Mutations in a minibinder designed against a DUF4258 domain-containing protein

The target is a DUF4258 domain-containing protein from Chloroflexota.

Target sequence: MPYRVSNHAREEAQRRGIPMELIQQVMASPGQIVAAHRGRNAYQSKVEIDGALYLVRIIVELGDPTSIITVYRTSKIEKYWSSDE

Starting binder sequence: DVEREREGFRSALATLEDQLPPRLLARARRLFRLSPGARRRLKREIQAELARQGDAEAIEALGDYVVAGERLERAIREERARQ

Computed backbone of the complex, before any changes:
């Protein structure tokens, strides 16, 4: 699926240790797609990083093309992981 | 460049919206309506509250948000100075 990654989202992902390959994998085969703020969607997957389990969340704004607004990882998996999805 | 910094601010705000509880988010959104000194004090108050909750991820998101907003303010100021 085509999508745009802003320079800041790319920089933030790099600073947070989230390689572009991981972003590509999550966008292609997300564990879940859930609603986010402002009518956005979150593409999210559980990922092991350095022996610890994280949720990688990719916040997107649908459009032509779809835009990745921000990417982060969080240990707060239960906060964001939907039990129905 | 103002548009580049505006994108960065949108990105930092999006992360912050997910990380902060609604009450603290409402306070954080007011930061850029304040003078620099008042902003610094309010940021520290929010940060202290997050620290009491042990929420290092939210503290990082708050810092990123403030940096991004200050970069945007500077870019706007510099653009106006050239006009």
């Amino acid at each position: 699926m085509p999508y745009r990654v802003s320079n800041h989202a790319r920089e933030e992902a790099q600073r947070r240790g989230i390689p572009m390959e991981l972003i590509q994998q999550v966008m292609a085969s997300p564990g879940q797609i859930v609603a986010a703020h402002r009518g956005r969607n979150a593409y999210q997957s559980k990922v092991e990083i350095d022996g610890a389990l994280y949720l990688v969340r990719i916040i997107v704004e649908l459009g032509d093309p779809t835009s990745i607004i921000t990417v982060y990882r969080t240990s707060k998996i239960e906060k964001y992981w939907s039990s129905d999805e | 460049d103002v548009e580049r910094e505006r994108e960065g601010f949108r990105s930092a705000l999006a992360t912050l919206e997910d990380q902060l509880p609604p009450r603290l988010l409402a306070r954080a959104r007011r930061l850029f309506r304040l003078s620099p000194g008042a902003r610094r004090r309010l940021k520290r108050e929010i940060q202290a509250e997050l620290a009491r909750q042990g929420d290092a991820e939210a503290i990082e998101a708050l810092g990123d948000y403030v940096v991004a907003g200050e970069r945007l303010e500077r870019a706007i100021r510099e653009e106006r100075a050239r006009q």

All structures and outcomes here come from computational prediction, not from laboratory measurement.

The first trial makes the binder mutations Asp55→Gly/Asp64→Lys. Asp55 forms a salt bridge with target Lys76, and Asp64 pairs with target Arg15 and Arg16 while lying near target Glu12. The predicted effect on binding is strongly detrimental. The variant cannot be placed reliably on the target, plausibly because both acids are gone and a lysine would face the arginines. The starting design is kept.

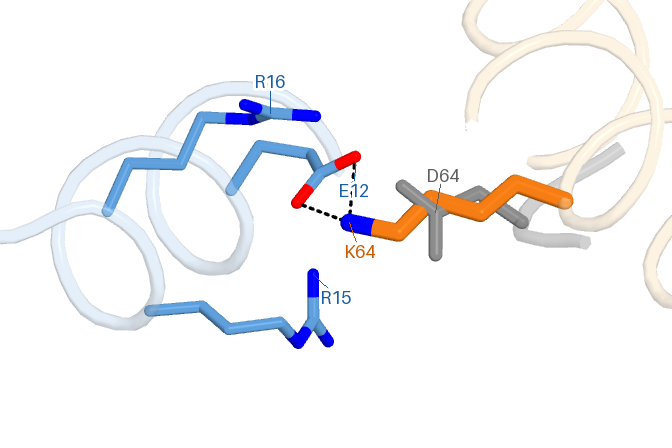
Asp64→Lys with target Glu12, Arg15 and Arg16; close-ups show the old side chain in gray, the new one in orange and target residues in blue. These views use one predicted model apiece and draw its polar contacts as dashes; only those that persist from model to model count as bonds in the text.

Trial 2 is Glu17→Asn/Glu60→Gln. Glu17 hydrogen-bonds through its backbone to target His37 and pairs with target Arg38, while Glu60 pairs with target Arg15. Against the starting design, this is predicted to give a much poorer binder. Asn17 only rests against the histidine, and Gln60 grazes Arg15. Neutral amides cannot form either salt bridge, which probably contributes.

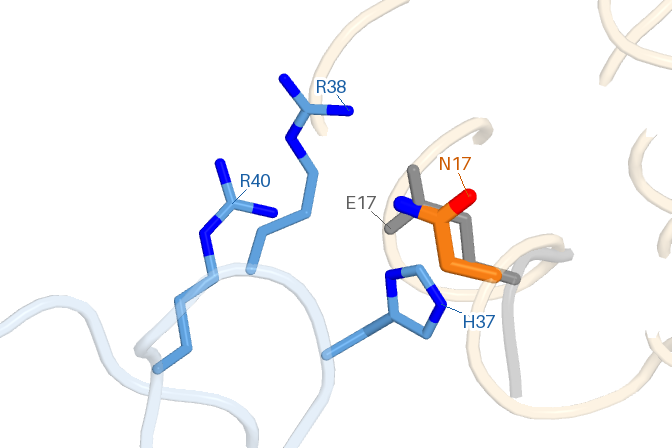
Glu17→Asn with target His37, Arg38 and Arg40.

Trial 3 is Gly8→Ala/Gln19→Leu. Gly8 just brushes target His8, and Gln19 hydrogen-bonds to target Lys76. Predicted affinity goes down. Ala8 meets the histidine, while Leu19 lies against target Tyr72 and takes over binder Asp18's backbone hydrogen bond to target Lys79. The added nonpolar contact may not repay the lost bond to Lys76.

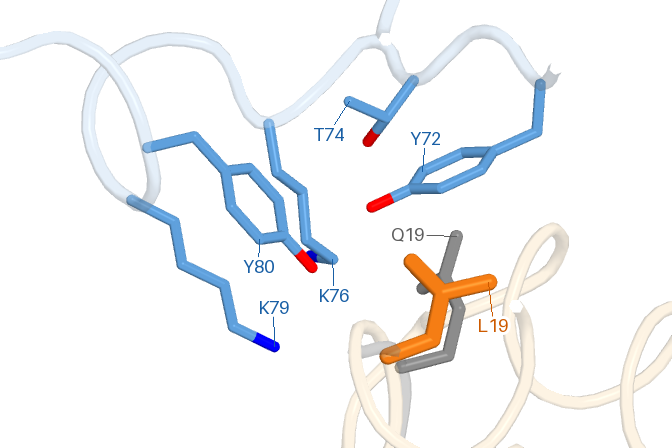
Gln19→Leu with target Tyr72, Thr74, Lys76, Lys79 and Tyr80.

Trial 4 is Arg4→Tyr. Arg4 lies against target His8, bonds to it through the backbone and forms a salt bridge with target Glu11. The predicted effect on binding is favorable. Tyr4 keeps the His8 contacts, reaches target Asn7 and hydrogen-bonds to Glu11. Its ring probably covers this helical surface better while still offering the acid a polar partner. This becomes the best design so far.

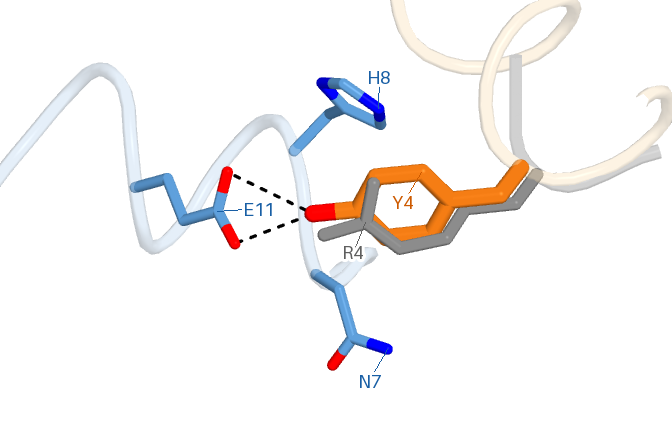
Arg4→Tyr with target Asn7, His8 and Glu11.

Trial 5 is Glu7→Asp, at a position in marginal contact with target Ser6 and His8. The mutation is predicted to leave binding essentially unchanged. Asp7 is just as peripheral, so the length of this acid seems to matter little, and Glu7 stays.

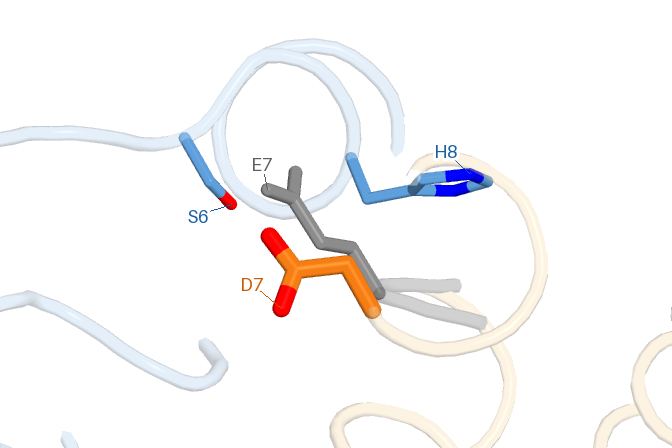
Glu7→Asp with target Ser6 and His8.

Trial 6 is Arg10→Asn/Glu57→Arg. Arg10 pairs with target Glu61 but sits near the like charge of target Arg40. Glu57 hydrogen-bonds to target Thr74 and Ser75 and touches Lys76. Predicted affinity falls sharply, and no reliable binding mode emerges. Arginine at position 57 could not accept those hydrogen bonds and might repel the lysine, although a cost from Asn10 cannot be excluded.

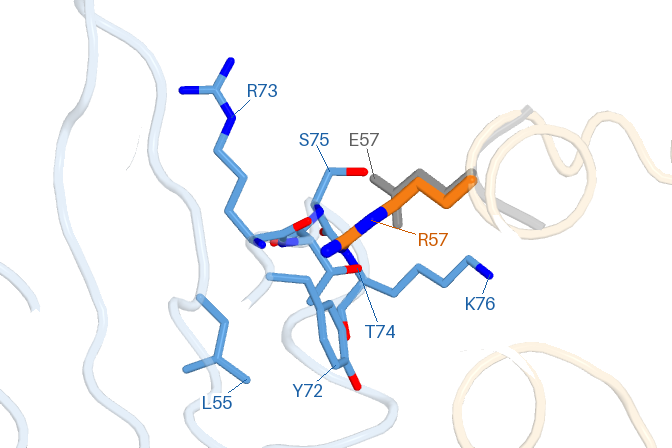
Glu57→Arg, overlaid on the earlier design's pose, with target Leu55, Tyr72, Arg73, Thr74, Ser75 and Lys76.

Trial 7 is Tyr4→Phe/Asp64→Glu. Tyr4 contacts target Asn7, His8 and Glu11, and Asp64 bridges target Arg15 and Arg16. The modelled effect on binding is detrimental. Phe4 retains only contact with His8, Glu64 pairs only with Arg16, and binder Glu60 also loses Arg15. Both substitutions are conservative, yet either the missing hydroxyl or the longer acid could explain the decline.

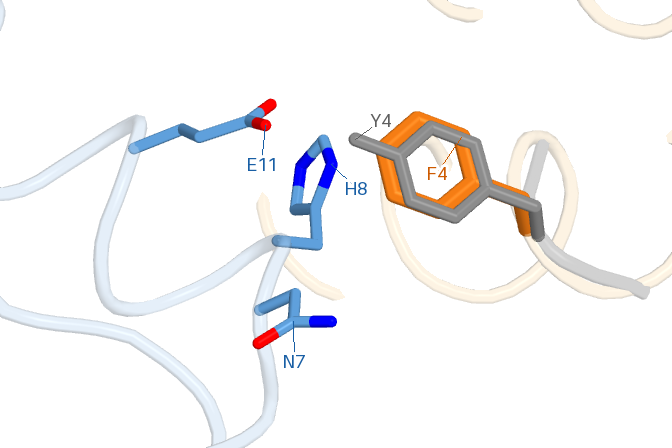
Tyr4→Phe with target Asn7, His8 and Glu11.

Trial 8 is Glu7→Arg/Asp64→Gln, replacing the acid that skims target Ser6 and His8 and the one paired with target Arg15 and Arg16. Against the best design so far, a poorer binder is predicted. Arg7 remains peripheral, Gln64 lies against Arg15 without a salt bridge, and binder Tyr4 and Ser11 lose hydrogen bonds. The missing charge at position 64 is the likelier cause.

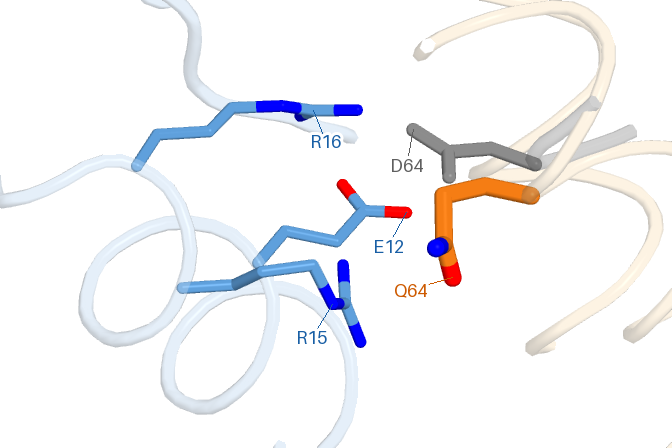
Asp64→Gln with target Glu12, Arg15 and Arg16.

Trial 9 is Tyr4→Ser/Glu17→Arg. Tyr4 covers target Asn7 and His8 and bonds to Glu11, while Glu17 engages target His37 and Arg38. Predicted affinity decreases. Ser4 makes no lasting contact, and Arg17 keeps the His37 interactions but puts a positive charge beside Arg38. Lost coverage and repulsion may both contribute.

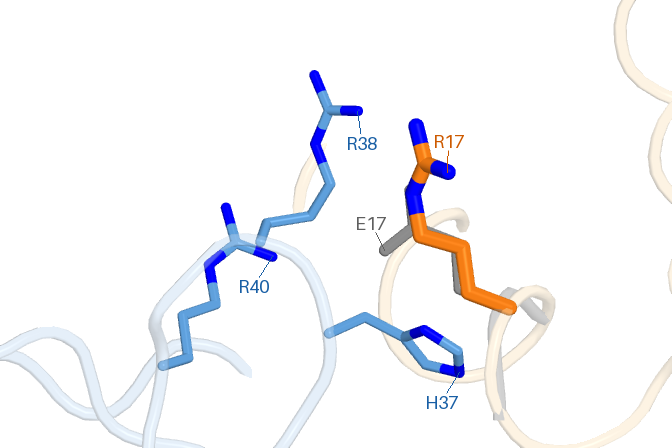
Glu17→Arg with target His37, Arg38 and Arg40.

Trial 10 is Phe9→Gln/Arg10→Glu. Phe9 has no consistent target contact, while Arg10 pairs with target Glu61 and lies near target Arg40. The computed effect on binding is favorable. Gln9 also stays clear of the target, and Glu10 only brushes target Ile69. Relief of repulsion from Arg40 is a reasonable explanation, though neither mutation is tested alone. Both are carried forward.

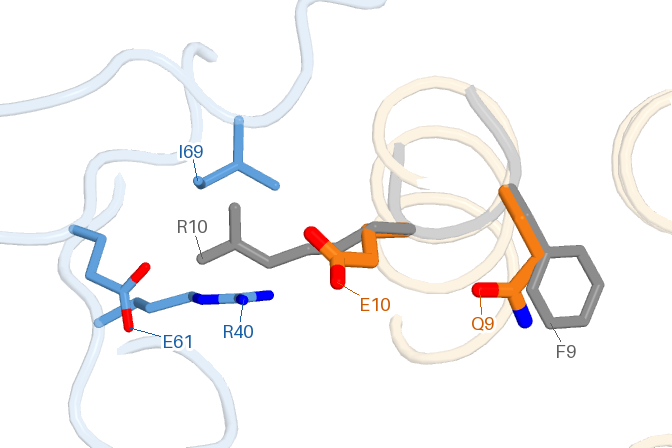
Phe9→Gln/Arg10→Glu with target Arg40, Glu61 and Ile69.

Trial 11 is Glu10→Arg/Asp18→Leu. Glu10 is at the edge of target Ile69. Asp18 pairs with target Arg57, hydrogen-bonds to target Tyr72 and makes backbone hydrogen bonds with target Lys79 and Tyr80. The variant is predicted to be a far poorer binder, and its position on the target is uncertain. Earlier designs dock with Arg10, so suspicion falls mainly on Leu18, whose side chain offers neither charge nor hydrogen bonds.

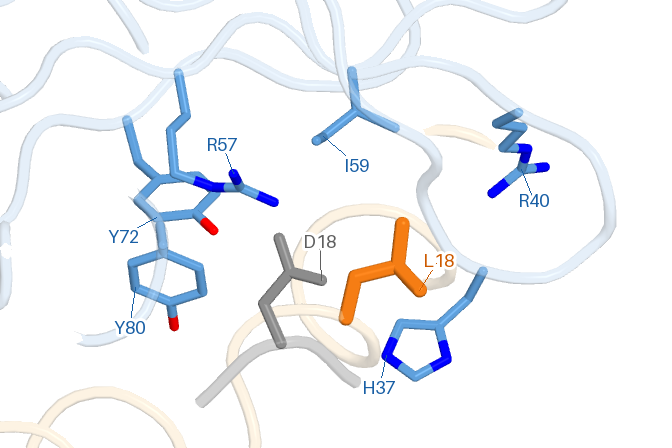
Asp18→Leu, overlaid on the earlier design's pose, with target His37, Arg40, Arg57, Ile59, Tyr72 and Tyr80.

Trial 12 is Glu10→Asp, shortening the acid that grazes target Ile69. Predicted affinity stays about the same. Asp10 forms salt bridges with target Arg38 and Arg40, but binder residues 15 and 17 lose their hydrogen bonds to target Thr70 and His37, respectively. Gains and losses may cancel, and Glu10 is retained.

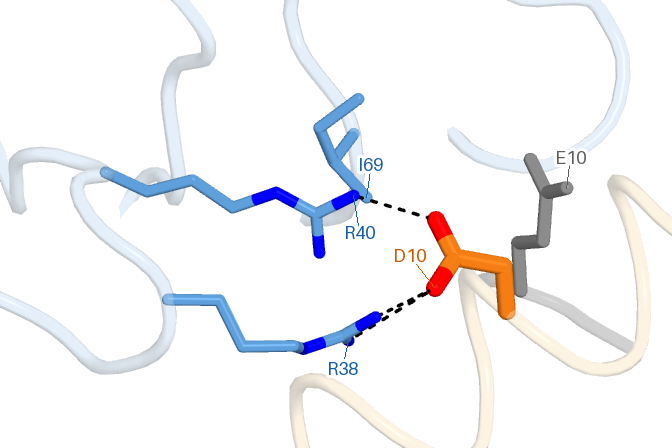
Glu10→Asp with target Arg38, Arg40 and Ile69.

Trial 13 is Ala14→Ile, where the small alanine sits against target Thr70. The predicted effect on binding is severely detrimental. Ile14 additionally reaches target Arg40, Ile59 and Ile69, but binder Ser11, Thr15 and Glu17 lose hydrogen bonds. The branched side chain probably wedges the binder's first helix away from the target's strands.

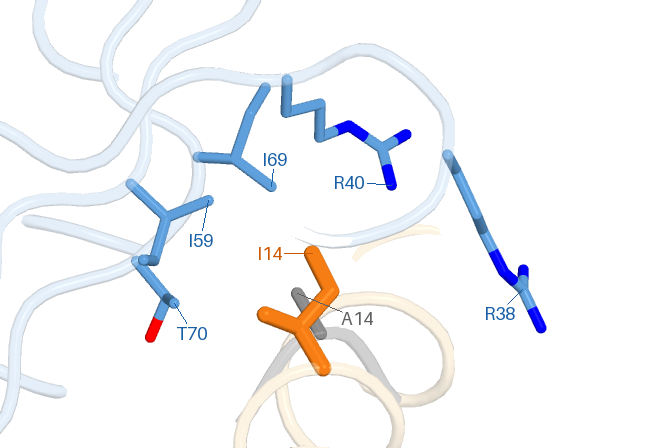
Ala14→Ile with target Arg38, Arg40, Ile59, Ile69 and Thr70.

Trial 14 is Glu5→Asp/Gln19→Arg. Glu5 skims target His8, and Gln19 hydrogen-bonds to target Lys76. Against the best design so far, much weaker binding is expected. Asp5 has no persistent contact. Arg19 trades Lys76 for target Tyr72 and the backbone of target Arg73, and it approaches target Arg16. That like-charge encounter and the lost bond are plausible causes.

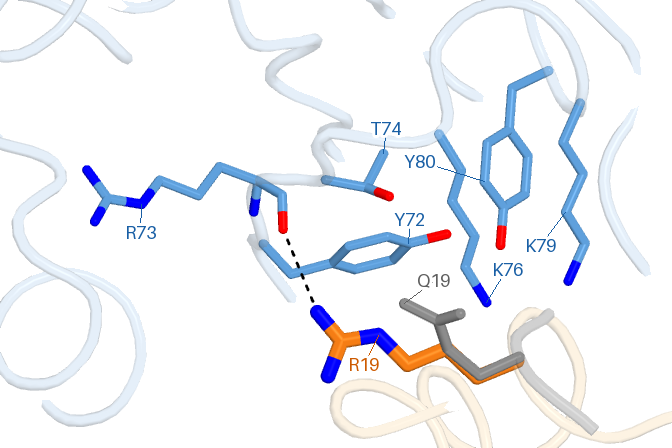
Gln19→Arg with target Tyr72, Arg73, Thr74, Lys76, Lys79 and Tyr80.

Trial 15 is Thr15→Ile/Phe32→Met. Thr15 hydrogen-bonds to target Thr70 and touches target Tyr72, whereas Phe32, in the second helix, makes no regular target contact. Predicted affinity goes up. Ile15 rests against both target residues, and binder Gln19 gains a backbone hydrogen bond to target Lys79. Nonpolar contact may be worth more here than the threonine's hydrogen bond, although Met32, still off the interface, could act indirectly. Both mutations are kept.

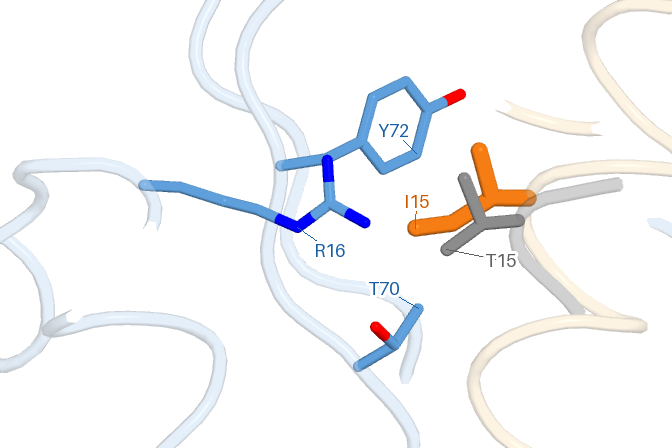
Thr15→Ile with target Arg16, Thr70 and Tyr72.

Trial 16 is Glu57→Trp. Glu57 touches target Lys76 and hydrogen-bonds to target Thr74 and Ser75, including the serine's backbone. The modelled effect on binding is strongly detrimental. Trp57 spreads over target Tyr54 and Arg73 through Lys76 but keeps a hydrogen bond only to the Ser75 side chain. Broader contact apparently cannot replace the carboxylate's hydrogen bonding.

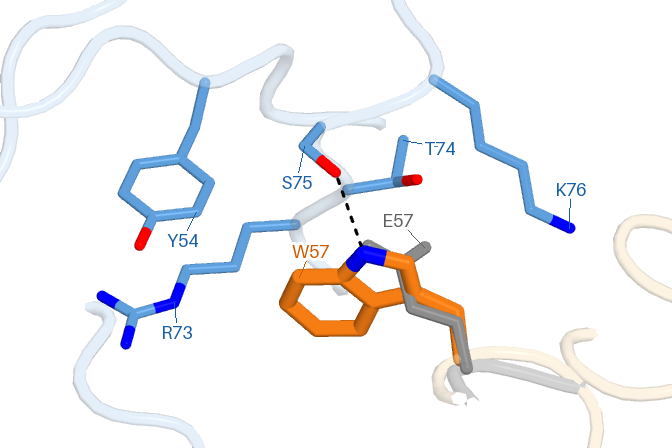
Glu57→Trp with target Tyr54, Arg73, Thr74, Ser75 and Lys76.

The best design overall comes from trial 15 and carries Arg4→Tyr/Phe9→Gln/Arg10→Glu/Thr15→Ile/Phe32→Met. It is predicted to bind far better than the starting design, with a confidently modelled interface in which binder Glu10 now pairs with target Arg38 and Arg40.

Final binder sequence: DVEYEREGQESALAILEDQLPPRLLARARRLMRLSPGARRRLKREIQAELARQGDAEAIEALGDYVVAGERLERAIREERARQ

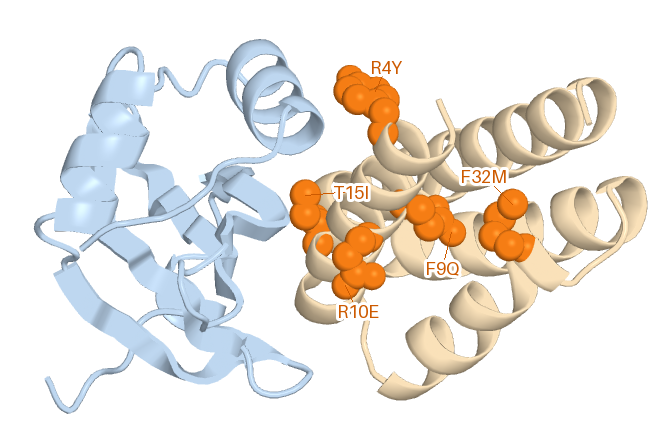
The final complex, with the target in pale blue, the binder in pale orange and side chains that differ from the start as orange spheres.

The predictions favor a binder whose first and fourth helices present acids to this largely basic site. Binder Asp18 pairs with target Arg57, Glu17 with Arg38, Asp64 with Arg15 and Arg16, and the loop residue Asp55 with Lys76, while either acid suits position 10. Hydrogen-bonding side chains are favored at binder Glu57, facing target Thr74 and Ser75, and at Gln19, facing target Lys76. Binder position 4 does best with tyrosine against target Asn7, His8 and Glu11. Position 15 accommodates isoleucine over target Thr70 and Tyr72, while position 14 appears to need a small side chain.

The predictions disfavor positive charge near the target's arginines, removal of the paired acids, and bulky nonpolar replacements at binder positions 14 and 57, where more contact comes at the cost of hydrogen bonds. The evidence is firmest at positions 4, 14 and 57, since most other preferences are inferred from paired mutations.